An arginine stands out at this site, set in a strand between a run of hydrophobic residues and a histidine-aspartate pair, with helices alongside. The target is a polysaccharide deacetylase from a Cloacimonadota bacterium, possibly just one domain of it, and the binder is a 121-residue nanobody.

Target sequence: MFDFTLKIYGELLTNLRKAGYKFQRIEDYIQAPLDKVVLLRHDVDLRSYSALRLARFEARLGIKSTYYFRVVKQSFNPRIIRDIVKLGHEVGYHYEDLATHD

Starting nanobody: QVQLVESGGGLVQPGGSLRLSCAASGIDIRIFAVGWYRQAPGKQRELVARSYSDGGTEYADSVKGRFTISRDNDKSTVYLQMNSLKPEDTAVYYCNIVLTRGGIQIEVFSWGQGTQVTVSS

In silico complex, binder last:
């Protein structure tokens, strides 16, 4: 799987904004959708600190997005999740128990 | 301008076929994964198929053997060939870009209306 640098990711987000797109958290979109919206949905499996770095990067760009966490020992860190919420992002959870996968 | 546009949906009888198109503009799909998702009324959006930039593919179990995802990088278009359609495949189909950063999978939805697929006898 191709792993993007934050510089390349930031350029993608900036280009979307230049094309007239707005960014909404999923809950905000459901409640009051804007025209021409990009939704960013992050699936956090095992790397909760990487999610915080990404959330801080997005916040510096003035972007609020949505982070989904698996409720397992490896990815569930209430302190990190709280910090992501404080940055203005929405947080969701996958409560279904997943067998160890490969 | 950066844009993803879905097309190719329609009304079809069970056992029929449809080919969906996801046309990208302002985006070089050669370096991105592109996914197809669907949402039936009252249900959550689910992954249908994903085409990775290295040629790999991924399918939901419910569509394996019936659906084929492919891409035409010269046309910046990703296709979903849907064969042996069932009423359970009735949904609005959406495409999106998928990328990875620091082990986090990021889905980037360019909200369009999607393309409706209805399978009805």
């Amino acid at each position: 799987m191709f792993d993007f640098t934050l510089k390349i990711y930031g350029e993608l987000l900036t280009n979307l904004r230049k094309a007239g797109y707005k960014f909404q958290r999923i809950e905000d979109y459901i409640q009051a959708p804007l025209d021409k919206v990009v939704l960013l949905r992050h699936d956090v499996d095992l790397r909760s600190y990487s999610a915080l770095r990404l959330a801080r990067f997005e916040a510096r760009l003035g972007i609020k997005s949505t982070y989904y966490f698996r409720v397992v020992k490896q990815s569930f860190n209430p302190r990190i999740i709280r910090d992501i919420v404080k940055l203005g992002h929405e947080v969701g959870y996958h409560y279904e128990d997943l067998a160890t996968h490969d | 301008q950066v844009q993803l546009v879905e097309s190719g949906g329609g009304l079809v009888q069970p056992g029929g076929s449809l080919r969906l198109s996801c046309a990208a503009s302002g985006i070089d799909i050669r370096i991105f994964a592109v996914g197809w998702y669907r949402q039936a009324p009252g249900k959550q959006r689910e992954l249908v198929a994903r085409s990775y930039s290295d040629g790999g593919t991924e399918y939901a179990d419910s569509v394996k053997g019936r659906f084929t995802i492919s891409r035409d990088n010269d046309k910046s278009t990703v296709y979903l060939q849907m064969n042996s359609l069932k009423p359970e495949d009735t949904a609005v189909y959406y495409c999106n870009i998928v990328l990875t950063r620091g082990g986090i999978q990021i889905e980037v939805f360019s909200w369009g209306q999607g393309t409706q697929v209805t399978v009805s006898s």

All structures and effects on binding here are computed, not measured. Numbering runs sequentially along each chain, without an antibody scheme.

That arginine is the target's Arg41. At the start, the binder's CDR3 lies along its strand, with Gln105, Glu107 and Phe109 making backbone hydrogen bonds to the target's Asp43, Arg41 and Leu39. Glu107 also forms a salt bridge with Arg41. The starting design is the first running best.

## Position 52

How does Y52M change predicted binding? It leaves binding about as it is. Neither tyrosine nor methionine at this CDR2 position keeps steady contact with the target. The binder's Gly102 loses a backbone hydrogen bond to the target's Asp3 at no evident cost. The starting design stays.

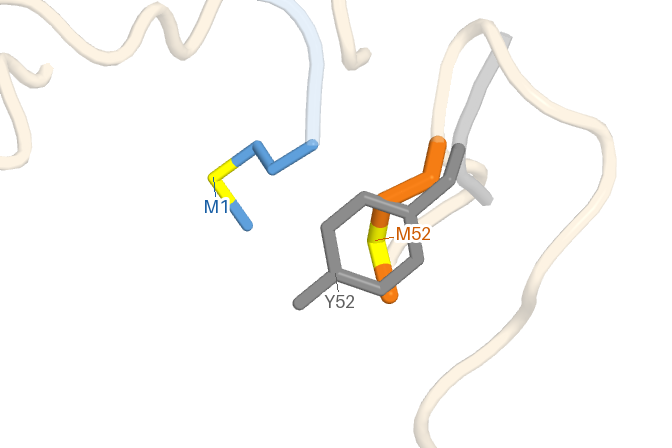
Y52M is shown near the target's Met1, with the old side chain gray, the new one orange and target residues blue. Only one of the repeated predictions is pictured each time, with dashes for its possible hydrogen bonds; some don't hold up in repeat predictions, and the text doesn't count them.

## Positions 31 and 32

Which is predicted to bind more tightly, I31F/F32Y or the running best? Neither; they look equivalent. In CDR1, Ile31 grazes the target's Phe2 and Phe4, and Phe32 rests on Phe4, while neither replacement holds a steady contact. CDR3 also lets go of the target's Phe4 and Asp3 but gains a backbone hydrogen bond to its Asp45, which may compensate. The mutations are not kept.

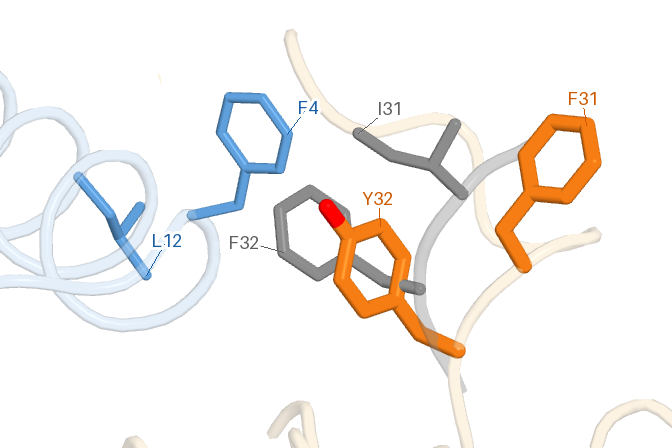
I31F/F32Y is shown with the target's Phe4 and Leu12.

## Position 31

Is I31P predicted to be affinity-enhancing, affinity-reducing or neutral? Neutral. The proline settles against the target's Ile8, and the binder's Leu99 moves from the target's Phe4 to Thr5. CDR3 again trades hydrogen bonds to the target's Phe4 and Asp3 for one to Asp45. These contacts seem interchangeable, and Ile31 stays.

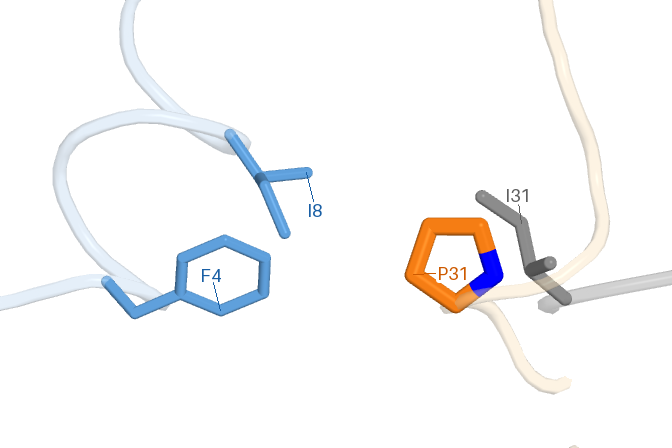
I31P is shown with the target's Phe4 and Ile8.

## Position 99

Does L99P help or harm predicted binding? It harms it. In CDR3, Leu99 lies against the target's Phe4 and Tyr9, whereas the proline variant cannot be placed reliably. Proline has less reach and restricts the backbone, either of which could unsettle the loop. It is dropped.

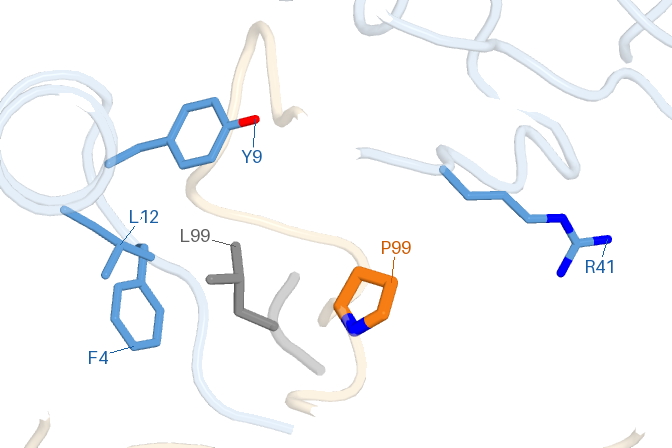
L99P, laid onto the earlier design's pose, is shown with the target's Phe4, Tyr9, Leu12 and Arg41.

## Positions 99 and 110

Does L99F/S110G leave predicted binding unchanged? No, binding goes up. Phe99 keeps the contact with the target's Tyr9 but not Phe4. At the end of CDR3, Ser110 brushes the target's Tyr21 and Val37, and Gly110 only Val37. The binder's neighboring Trp111 now reaches the target's Val38, perhaps because glycine gives it room, and its Arg101 no longer sits near the like-charged target Arg53. Neither mutation can take sole credit, and the pair becomes the running best.

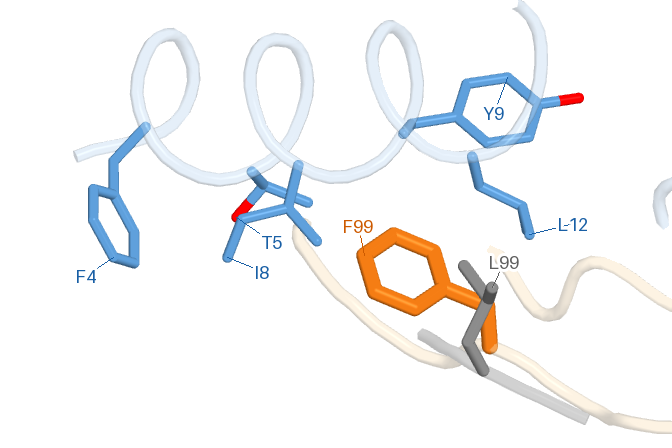
L99F is shown with the target's Phe4, Thr5, Ile8, Tyr9 and Leu12.

## Positions 58 and 109

What does E58R/F109G do to predicted binding? It erodes it severely, leaving no dependable pose. Glu58 in CDR2 has no steady target contact, while Phe109 covers the target's Ile26, Leu39 and Arg41 and pairs with the Leu39 backbone. Losing that ring for a flexible glycine is the likelier cause, though the charge reversal is not tested separately. Both are discarded.

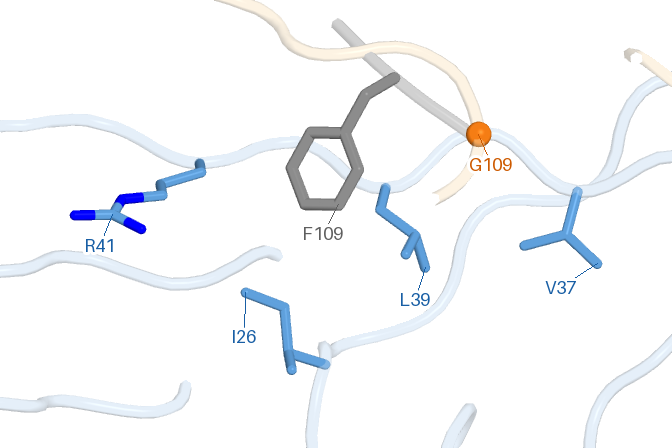
F109G is shown with the target's Ile26, Val37, Leu39 and Arg41.

## Position 109

Between F109Y and the running best, which has the tighter predicted binding? The F109Y variant. Tyrosine keeps both the packing and the backbone bond with the target's Leu39 but gives up Ile26 and Arg41.

The pose shifts, bringing the binder's Ile31 and Phe32 onto the target's Ile8 and bonding its Gly103 to the target's Asp45 backbone, while contacts with the target's Tyr21, Arg47 and Ser50 lapse. The added hydroxyl has no evident partner, so the gain may come from this reseating. F109Y is carried forward.

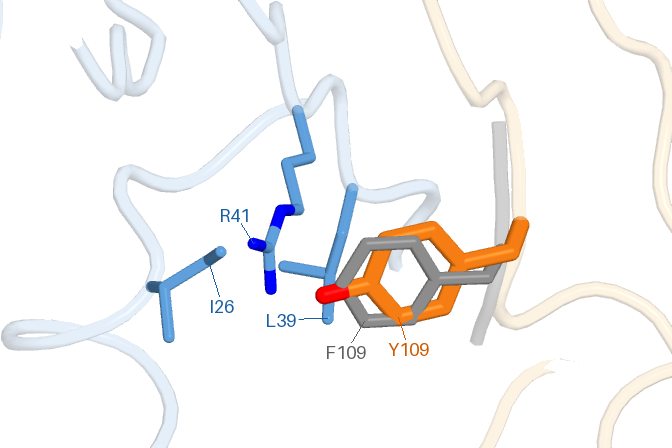
F109Y is shown with the target's Ile26, Leu39 and Arg41.

## Positions 52 and 101

How does Y52L/R101S classify in predicted affinity? As affinity-enhancing. Position 52 remains away from the interface. In CDR3, Arg101 leans on the target's Thr5, whereas the small, polar Ser101 hydrogen-bonds to it.

The binder's Phe99 gains the target's Ile8, and its Gly102 and Ile104 recover the target's Ser50 and Arg47, although the bond to Asp45 goes. Serine is the more plausible contributor, but it is not isolated. Both mutations join the running best.

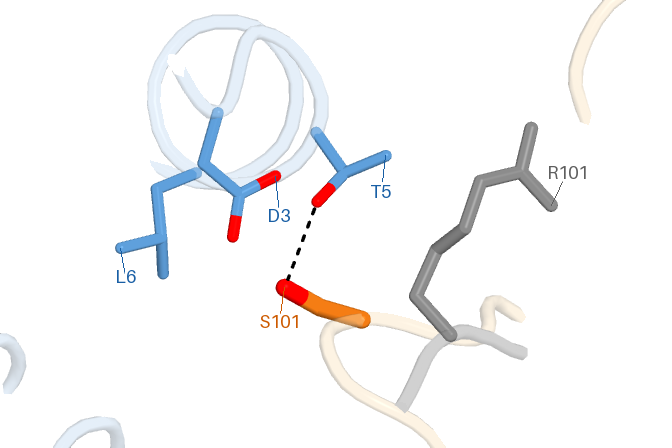
R101S is shown with the target's Asp3, Thr5 and Leu6.

## Positions 99 and 104

Is F99Y/I104E expected to help binding or harm it? To harm it. Tyr99 keeps phenylalanine's packing on the target's Thr5, Ile8 and Tyr9 and adds a hydrogen bond to the Thr5 backbone. In CDR3, Ile104 nestles among the target's Val44, Arg47, Ser50, Ala51 and Leu54; glutamate loses Arg47 and Ala51 while bonding to the Asp45 backbone. Placing a charge in this partly hydrophobic pocket may cost more than the new bonds repay. Neither is kept.

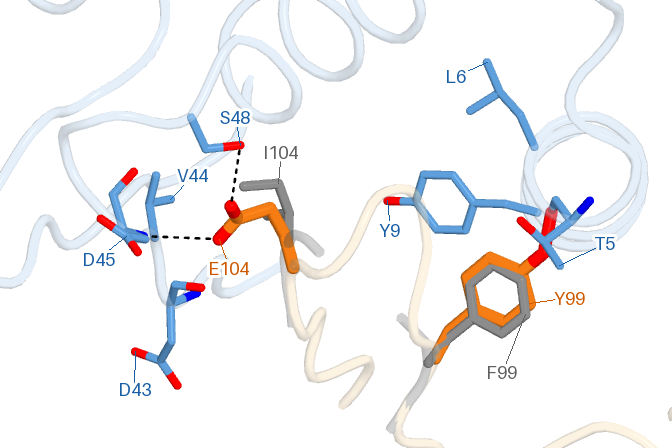
F99Y/I104E is shown with the target's Thr5, Tyr9, Asp43, Val44 and Asp45.

## Position 104

Is predicted binding unchanged by I104M? No, it goes down. Methionine keeps most of isoleucine's partners, losing the target's Arg47 but reaching its His42 and Tyr67. The wider contact does not explain the decline; possibly the pocket suits a compact, branched side chain better than a long, flexible one. Ile104 stays.

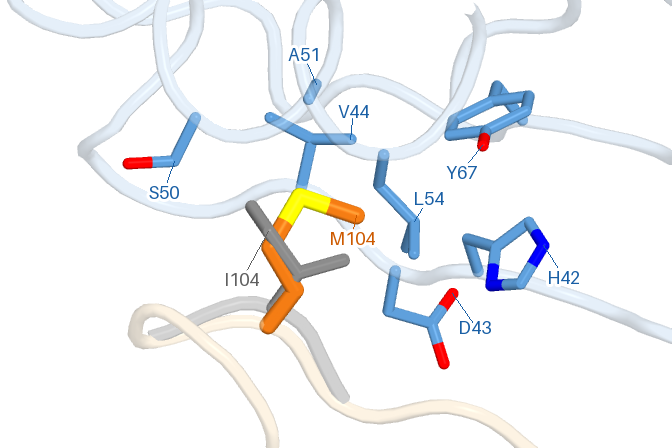
I104M is shown with the target's His42, Val44, Ser50, Ala51, Leu54 and Tyr67.

## Positions 102 and 103

How does G102H/G103S affect predicted binding? It weakens it greatly. In CDR3, Gly102 bonds through its backbone to the target's Ser50, and Gly103 skims the target's Arg47. The variant adopts a different pose, with His102 making no steady contact and Ser103 only grazing the target's His42 and Asp43. The loop may need backbone angles or close clearance that glycine allows. Both glycines remain.

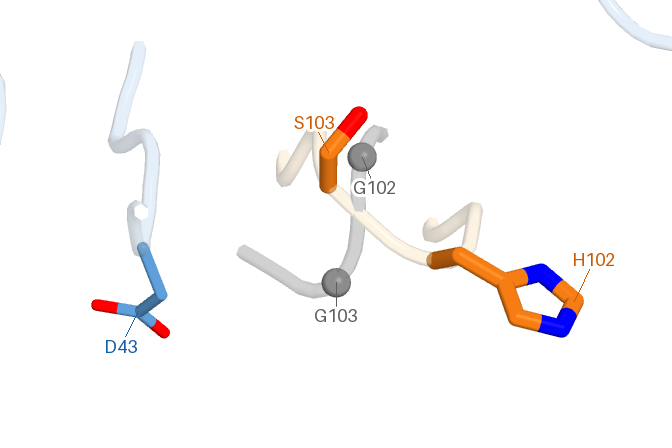
G102H/G103S is shown near the target's Asp43, with the old binder laid onto the new pose.

## Positions 99 and 107

Which should bind more tightly in the model, F99L/E107P or the running best? The running best, by far. The variant has no reliable pose. Phe99 normally rests on the target's Thr5, Ile8 and Tyr9, and Glu107 pairs with the backbone of its Arg41. Proline lacks the amide hydrogen used in strand pairing, making it the main suspect. The pair is dropped.

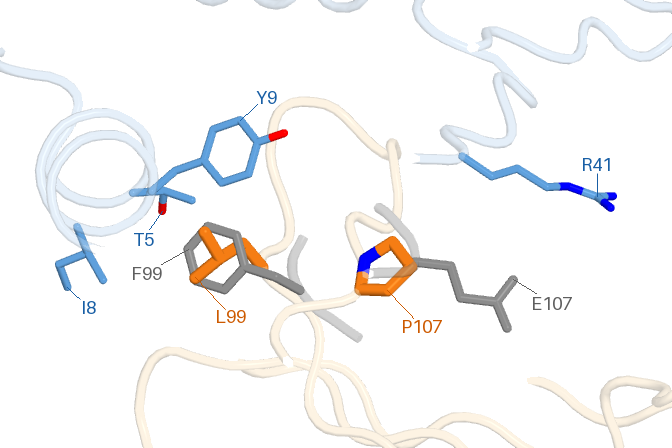
F99L/E107P is shown with the target's Thr5, Ile8, Tyr9 and Arg41.

## Positions 106 and 109

Does the model class I106F/Y109V as affinity-enhancing, affinity-reducing or neutral? Strongly affinity-reducing, with no trustworthy pose. In CDR3, Ile106 fits among the target's Tyr9, His42 and Leu54, where phenylalanine may be too bulky. Valine also removes the Tyr109 ring from the target's Leu39. Either could be responsible, and neither is kept.

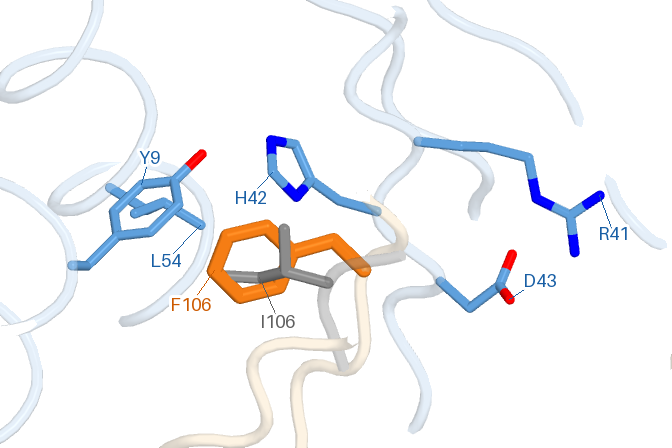
I106F is shown with the target's Tyr9, Arg41, His42, Asp43 and Leu54.

## Positions 99 and 110 again

Plainly, does F99L/G110L help or harm predicted binding? It harms it. Leu99 contacts the target's Phe4 and Tyr9, giving up Thr5 and Ile8. Where Gly110 hardly meets the target, Leu110 presses on its Leu16, Tyr21 and Val38. The pose shifts, and the binder's Trp111 loses Leu16 and Val38, suggesting that leucine takes the tryptophan's place without matching its benefit. The running best stands.

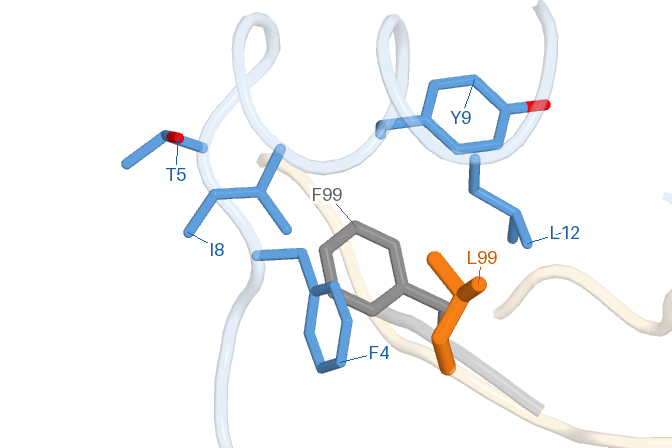
F99L is shown with the target's Phe4, Thr5, Ile8, Tyr9 and Leu12.

## Positions 101 and 109

Does predicted binding stay the same with S101T/Y109R? No, it falls steeply, and the pose becomes uncertain. Threonine retains a hydroxyl like the one Ser101 offers the target's Thr5. Arginine is the more drastic change, replacing the ring on the target's Leu39 with a positive charge that might repel its Arg41. The effects cannot be separated, and both are discarded.

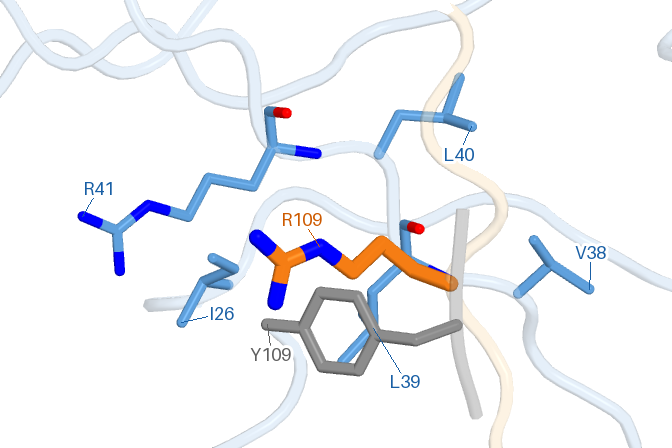
Y109R, laid onto the earlier design's pose, is shown with the target's Ile26, Val38, Leu39, Leu40 and Arg41.

## Positions 99 and 109

What happens to predicted binding with F99L/Y109H? It erodes sharply. In a different pose, Leu99 trades the target's Thr5, Ile8 and Tyr9 for Phe4. His109 still touches the target's Leu39 and hydrogen-bonds to its Tyr29, but the backbone pairing moves from Leu39 to Val37. The smaller, more polar ring may fail to hold the strand in register. Neither mutation is kept.

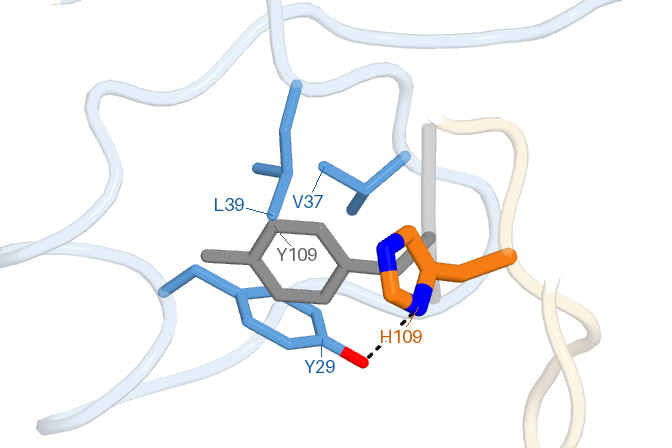
Y109H is shown with the target's Tyr29, Val37 and Leu39, with the old binder laid onto the new pose.

## Positions 100 and 104

Is T100Q/I104F or the running best the tighter predicted binder? The running best, by a wide margin. Gln100 loses threonine's faint contact with the target's Thr5. Phe104 keeps the target's Ser50 and Leu54 and finds Phe2, but leaves Val44, Arg47 and Ala51. The binder's hydrogen bonds to the target's Thr5 and Ser50 also vanish, as might happen if the ring is too large for the pocket. The pair is dropped.

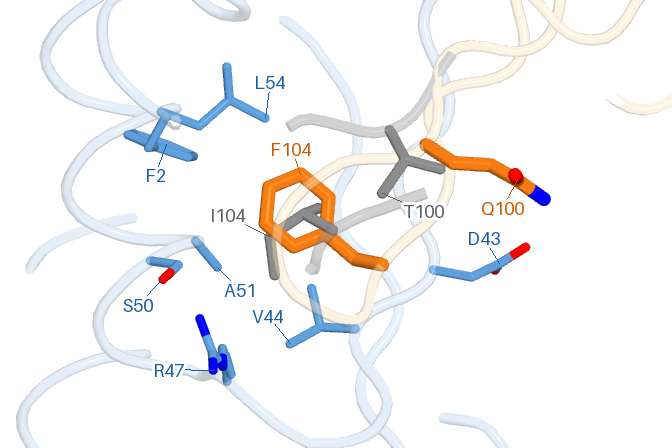
T100Q/I104F is shown with the target's Phe2, Val44, Arg47, Ser50, Ala51 and Leu54.

## Position 99 again

Which class of predicted affinity change fits F99L alone? Neutral. Leucine keeps the target's Thr5 and Tyr9 but loses Ile8. The binder's Ser101 switches its hydrogen bond from the target's Thr5 to Asp3, and its Gln105 gains one to the target's His42.

This suggests that E107P, G110L and Y109H drive the losses seen when each accompanies F99L. It also hints that S110G matters more than L99F in that earlier gain, though the background differs. Phe99 stays.

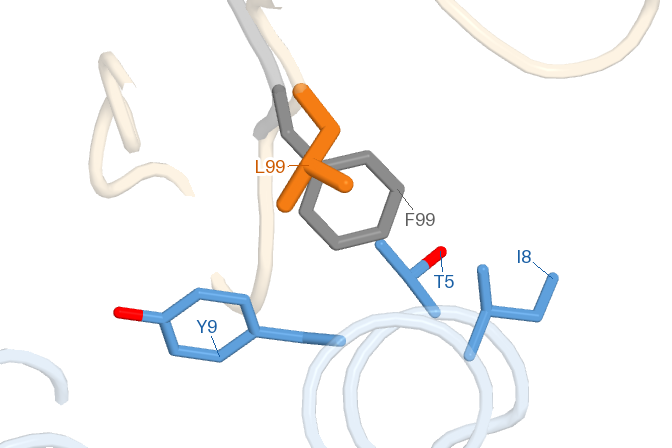
F99L is shown with the target's Thr5, Ile8 and Tyr9.

## Position 107

Does E107N help or harm binding in the model? It harms it badly. Asparagine keeps the backbone pairing with the target's Arg41, adds hydrogen bonds to that backbone and to Asp43, and removes a like-charge approach to Asp43. These contacts look favorable and do not explain the loss. Glutamate's negative charge may matter near Arg41, even without a steady salt bridge in the running best. Glu107 stays.

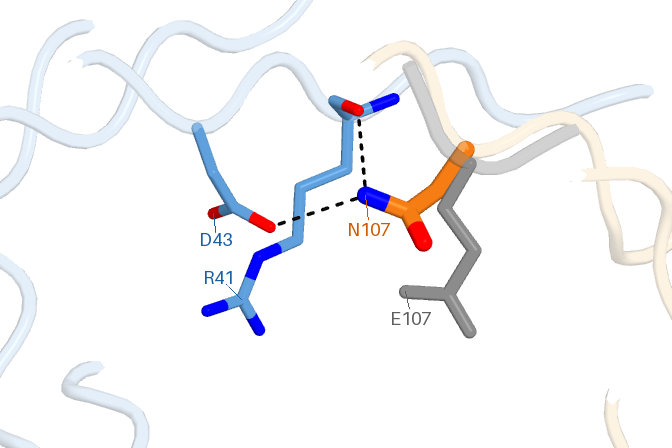
E107N is shown with the target's Arg41 and Asp43.

## What the target wants

The overall best design carries Y52L/L99F/R101S/F109Y/S110G. It is predicted to bind far better than the start, with a confidently modelled interface.

Final nanobody: QVQLVESGGGLVQPGGSLRLSCAASGIDIRIFAVGWYRQAPGKQRELVARSLSDGGTEYADSVKGRFTISRDNDKSTVYLQMNSLKPEDTAVYYCNIVFTSGGIQIEVYGWGQGTQVTVSS

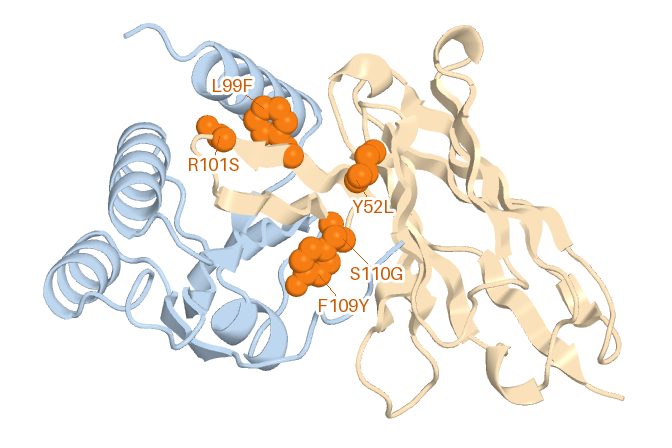
The whole final complex shows the target in pale blue, the binder in pale orange and the side chains that differ from the start as orange spheres.

The predictions favor a CDR3 that pairs with the target's strand through binder positions 105, 107 and 109. Glutamate is preferred at 107, and tyrosine, ahead of phenylalanine, at 109 against the target's Leu39. Branched hydrophobic side chains fill the neighboring surface: the binder's Ile104 by the target's Val44, Ala51 and Leu54, Ile106 by its Tyr9 and His42, and Val108 on its Leu40.

They also favor phenylalanine or leucine at binder position 99 against the target's Tyr9. With less certainty, they favor serine at 101 and glycine at 102, 103 and 110, the last apparently leaving room for the binder's Trp111 on the target's Leu12, Leu16 and Val38. Binder positions 31, 32 and 52 seem tolerant.

The changes to avoid, by these predictions, are proline at 99 or 107, asparagine at 107 and methionine at 104. Paired mutations also warn against charge at 104, aromatic rings at 104 or 106, leucine at 110, and glycine, valine, arginine or histidine at 109. Extra contacts alone do not signal better predicted binding here.